Mutations in a nanobody against a Solobacterium PRD domain-containing protein

The target was a PRD domain-containing protein from Solobacterium, possibly represented by a single domain. The site comprised two mostly helical stretches bearing both hydrophobic and charged side chains. Every structure and binding outcome below was computed rather than measured.

Target sequence: MIDKNSIIERLDILREANIISPTVRKKSELVVNRFLDISDDFDQEKMDVFCVHLAIALSRVEKGECESETDENIVAEIKKNGNYNEASKILNEIEDLFQMEIPEGEKILLLIHICNLLER

Starting nanobody: QVQLQESGGGLVQPGGSLRLSCIASGRTDDIGLAGWFRQVPGKERTFVSGILWSSGSTYYVNSVKGRFTISRDRAKNTVYLQMNSLKPEDTAVYYCAALGLESGGLYWGQGTQVTVSS

Numbering is sequential along each chain, and residues belong to the nanobody unless marked as the target's. Each design was made from, and compared with, the best so far, termed the incumbent.

The first design combined L33→I in CDR1 with G104→L in CDR3, and appeared to impair predicted binding. Neither it nor the starting nanobody could be placed reliably on the target, so no contacts explained the difference.

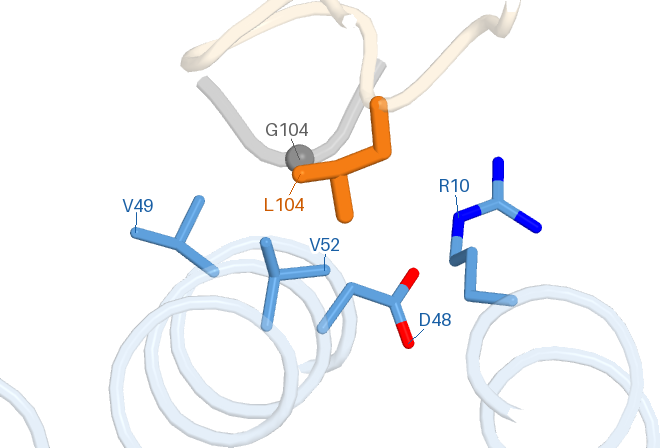
G104→L with target R10, D48, V49 and V52, showing the old side chain in gray, the new in orange and the target's residues in blue. The close-ups each come from a single predicted structure, whose polar contacts are dashed; the description keeps to bonds found in a majority of the models.

G104→A with G105→E, both in CDR3, was a gain for predicted binding and became the incumbent. The nanobody now adopted a defined pose, with A104 resting against target D48, V49 and V52 and making a backbone hydrogen bond to target R10. E105 lay near target E45, a potentially repulsive pairing. Replacing the glycines may have stiffened the loop while adding a small packing group, but the two contributions were not separated.

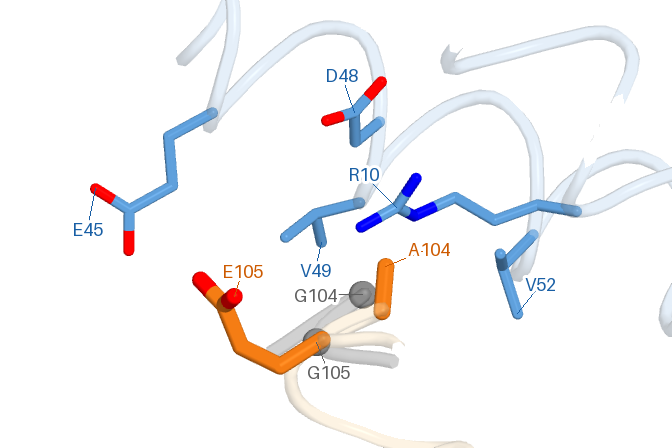
G104→A and G105→E with target R10, E45, D48, V49 and V52.

With L33→M in CDR1, binding was expected to be severely compromised. L33 had packed against target A17, whereas the variant had no dependable pose. The longer, more flexible methionine may have fitted this surface less well.

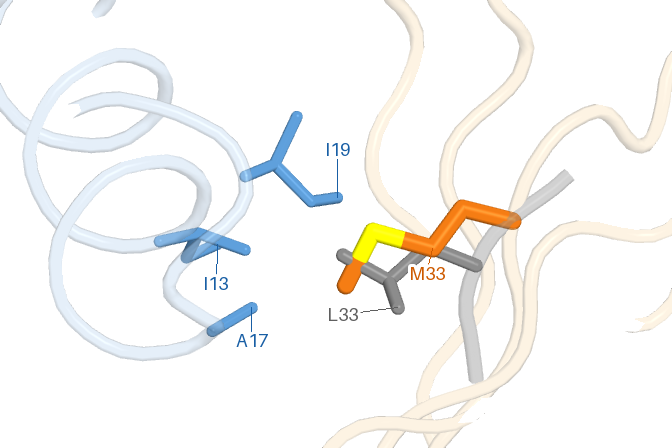
L33→M with target I13, A17 and I19.

When Y59→S in CDR2 was combined with L99→N in CDR3, predicted binding went down sharply. Y59 had lain against target A17 and N18, and L99 against target L14, but the variant's placement was uncertain. Both mutations put small polar groups in place of packing side chains, and either could have been responsible.

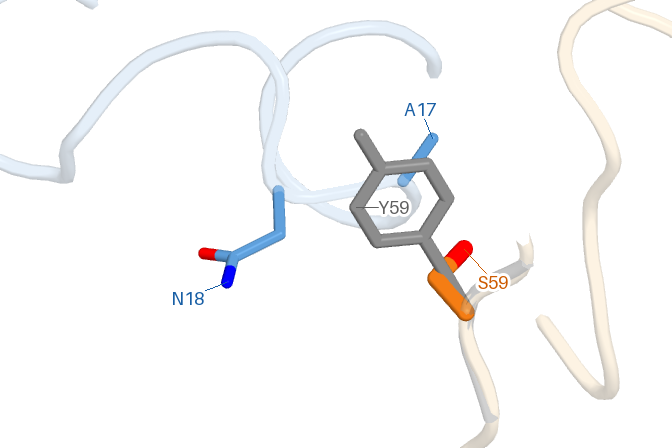
Y59→S, laid onto the incumbent's pose, with target A17 and N18.

The design carrying D29→F in CDR1 and S54→E in CDR2 gave a large gain in predicted affinity, and both mutations were kept. Neither position touched the target consistently, before or after. Elsewhere, framework R45 gained a salt bridge and W108 a hydrogen bond to target E9, L106 met target R10, and E105 was no longer close to target E45. The benefit therefore seemed indirect, perhaps arising from a shift in how the nanobody sat.

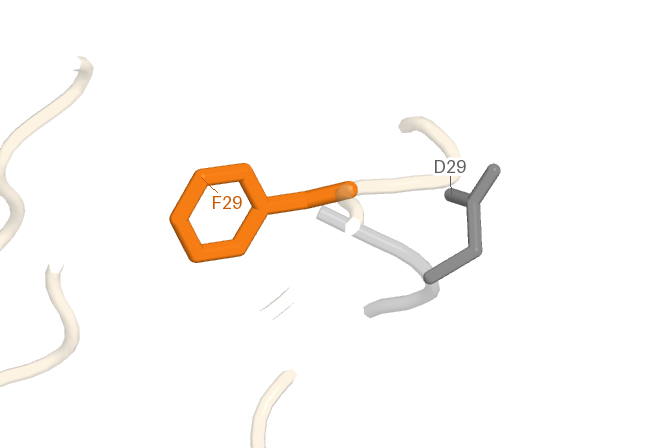
D29→F, with no target residue near enough to be drawn.

L33→Y in CDR1 together with S103→Y in CDR3 greatly weakened modeled binding. L33 had contacted target A17 and S103 had only grazed target V49; with the tyrosines, no reliable pose emerged. One or both rings may have been too bulky.

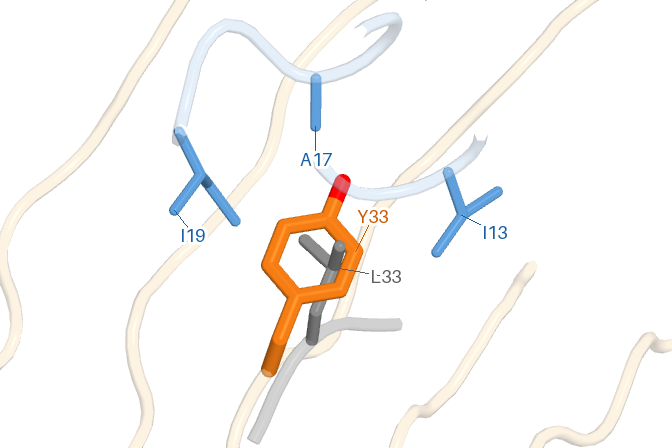
L33→Y with target I13, A17 and I19.

L99→E in CDR3 was modeled next and appeared to impair binding severely. The hydrophobic contact between L99 and target L14 gave way to an unresolved pose. Burying a carboxylate against leucine is costly, which suggested that this position needed a nonpolar side chain, consistent with the earlier design containing N99.

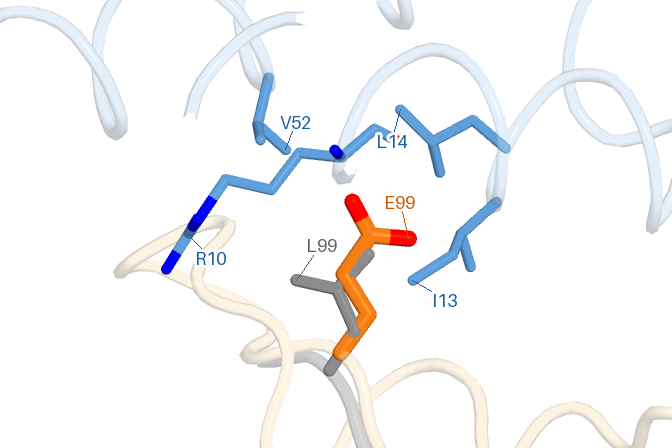
L99→E, laid onto the incumbent's pose, with target R10, I13, L14 and V52.

L33→M, repeated on the current incumbent, was a large loss for predicted binding. M33 kept the contact with target A17 and also reached target I13, but the R45 salt bridge and W108 hydrogen bond to target E9 disappeared. Accommodating the longer side chain may have displaced the framework, outweighing the extra local packing.

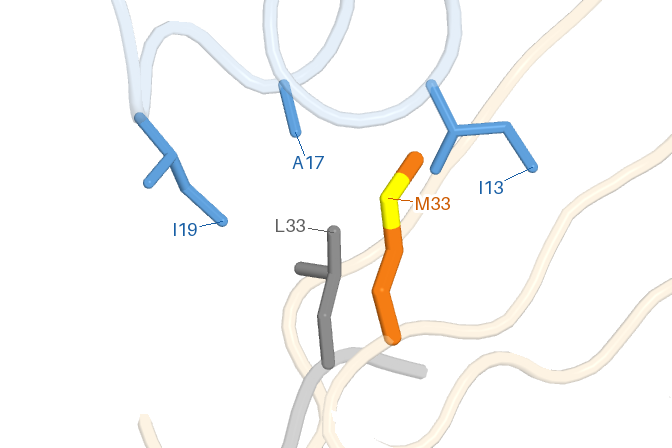
L33→M with target I13, A17 and I19.

With L101→G in CDR3, binding was expected to be heavily compromised. Leucine had packed against target I56, whereas glycine only brushed target H53. Removing the side chain probably left a hydrophobic patch uncovered and may also have loosened the loop.

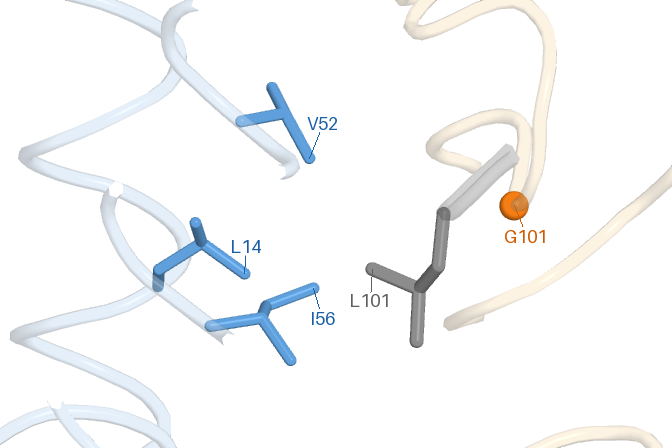
L101→G with target L14, V52 and I56.

On combining E54→K in CDR2 with E105→A in CDR3, predicted binding went down. Position 54 still made no lasting contact, and position 105 still only skimmed target R10. L33 gained a contact with target I19, but L106 left target R10, and R45 and W108 lost their bonds to target E9. The change in charge may have altered the pose, although neither mutation was tested alone.

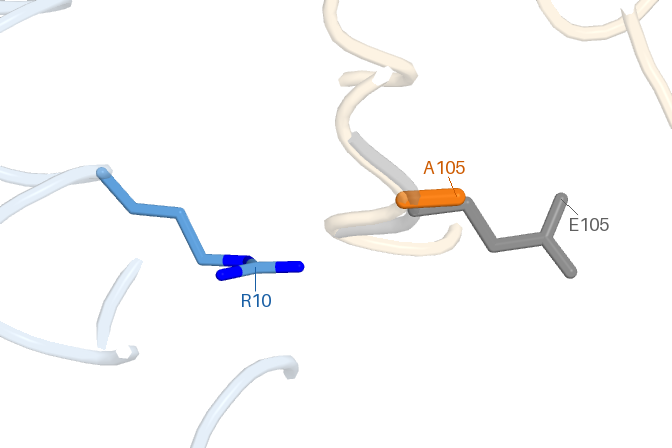
E105→A with target R10.

The E105→L design showed a large loss of predicted affinity. Both side chains made only marginal contact with target R10, yet L52 separated from target I19 and L106 from target R10. As the alanine-containing design had also fared worse, glutamate may have helped orient CDR3 through loose attraction to the arginine.

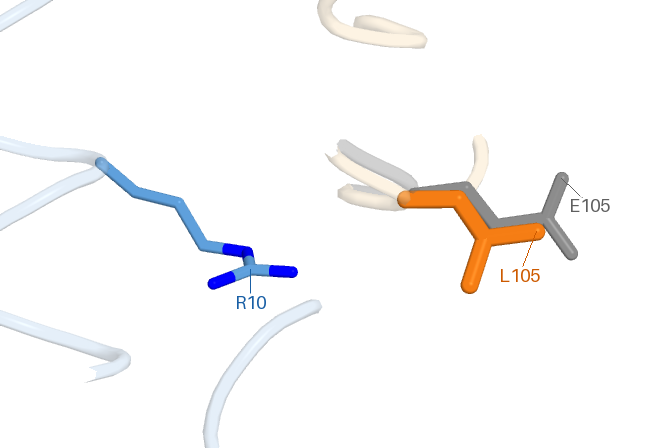
E105→L with target R10.

E102→V in CDR3 strongly weakened computed binding. E102 had made a backbone hydrogen bond to target H53, and the variant could not be positioned with confidence. Valine branches close to the main chain and may have disfavored the loop shape that supported this bond.

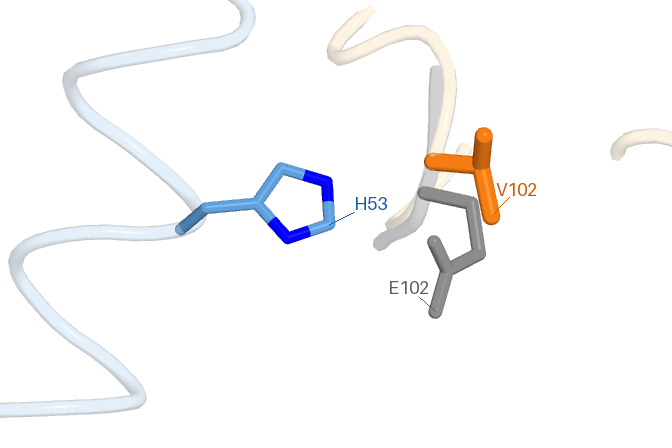
E102→V with target H53.

When L106→M in CDR3 was modeled, it appeared to impair binding greatly. L106 had nestled against target E9, R10 and I13, while the methionine design found no settled pose. Compact, branched leucine probably better matched the surface formed by the isoleucine and the aliphatic parts of the charged residues.

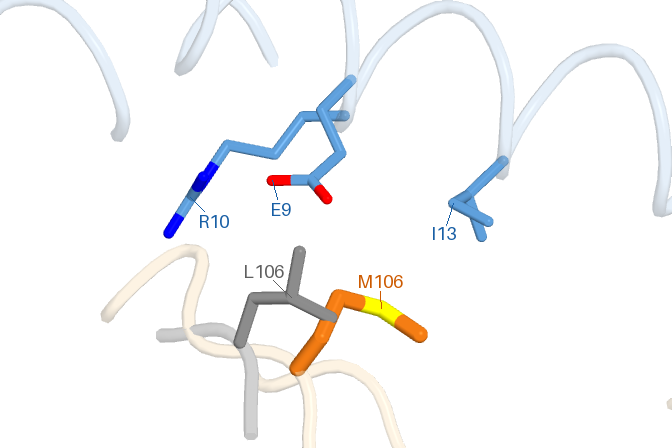
L106→M with target E9, R10 and I13.

Y59→T in CDR2 was a gain for predicted binding and was carried forward. Tyrosine had spread across target A17, N18 and I19. Threonine kept the first two contacts and added a hydrogen bond to the backbone of target A17, although R45 lost its salt bridge to target E9. A short hydroxyl-bearing side chain plausibly suited this helix end, where backbone groups tend to be exposed. Serine offers similar chemistry but had been tried only alongside L99→N.

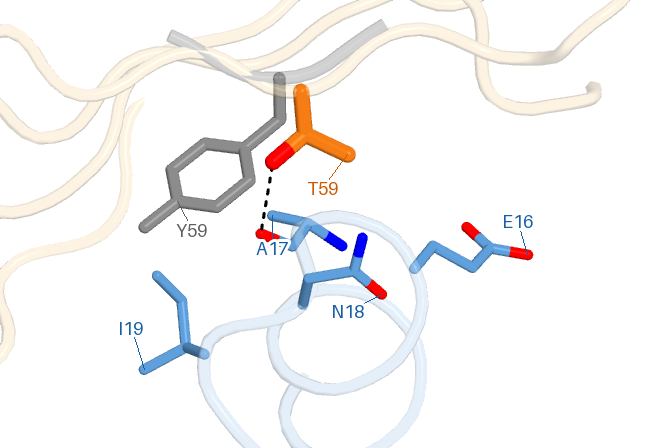
Y59→T with target E16, A17, N18 and I19.

With E102→D, binding was expected to be essentially untouched, and the incumbent was retained. The backbone hydrogen bond to target H53 persisted. Unlike valine, the shorter acid kept the charge and presumably the loop shape.

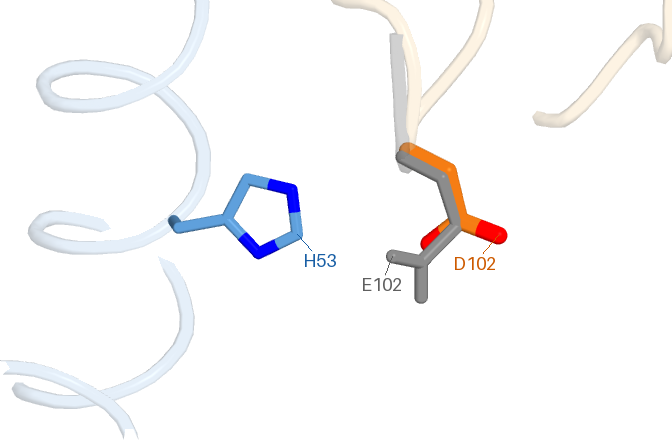
E102→D with target H53.

After L101→Y, predicted binding fell. Tyrosine preserved this position's packing against target I56 and its backbone hydrogen bond to target H53, and W108 gained a contact with target I13. However, E102 lost its own bond to target H53, suggesting that the larger ring had shifted the neighboring backbone.

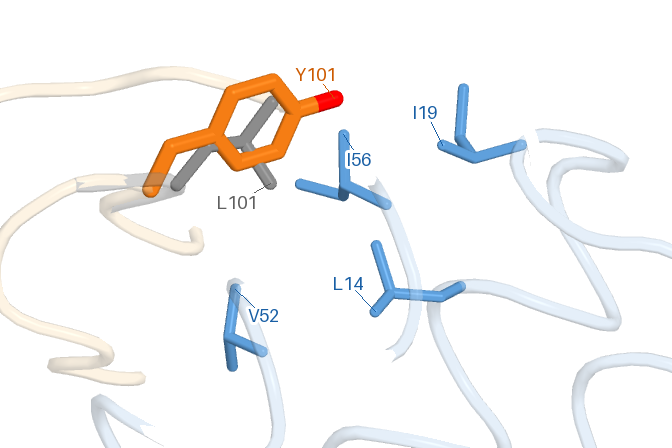
L101→Y with target L14, I19, V52 and I56.

The design pairing L52→S in CDR2 with L101→M in CDR3 showed a large loss of predicted affinity. S52 gave up leucine's contact with target I19, which L33 now touched. M101 retained the interactions with target H53 and I56 and added target L14, but L106 parted from target R10 and W108 from target E9. Lost hydrophobic packing at position 52 was a plausible cause, though the mutations were not separated.

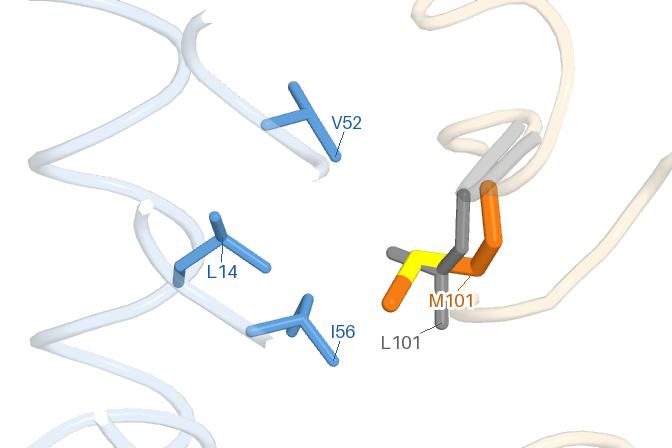
L101→M with target L14, V52 and I56.

The best design overall carried D29→F, S54→E, Y59→T, G104→A and G105→E. It had a confidently modeled interface and was predicted to bind far better than the starting nanobody.

Final sequence: QVQLQESGGGLVQPGGSLRLSCIASGRTFDIGLAGWFRQVPGKERTFVSGILWESGSTTYVNSVKGRFTISRDRAKNTVYLQMNSLKPEDTAVYYCAALGLESAELYWGQGTQVTVSS

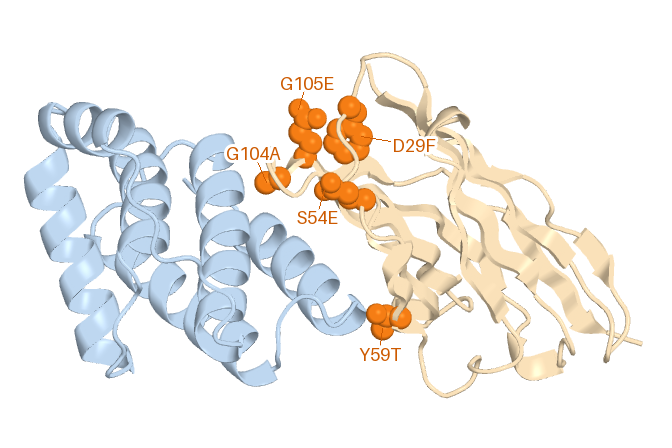
The whole final complex, with the target in pale blue, the nanobody in pale orange and the side chains that differ from the start as orange spheres.

For this target, the predictions favored closely fitted leucines: L33 on target A17, L52 on target I19, L99 on target L14, L101 on target I56, and L106 on target E9, R10 and I13. They also favored threonine at 59 for its bond to the backbone of target A17, and either acid at 102, bonded through the backbone to target H53. The small A104 sat against target D48, V49 and V52, with glutamate preferred next to it at 105. Framework aromatics completed the interface, F47 against target E16 and A17 and W108 against target E9, while F29 and E54 helped as a pair without steady contact. The predictions argued against valine at 102, leucine at 105, a charge at 99, and either removing or enlarging the side chain at 101. Even methionine, usually a mild substitute for leucine, was disfavored at 33 and 106.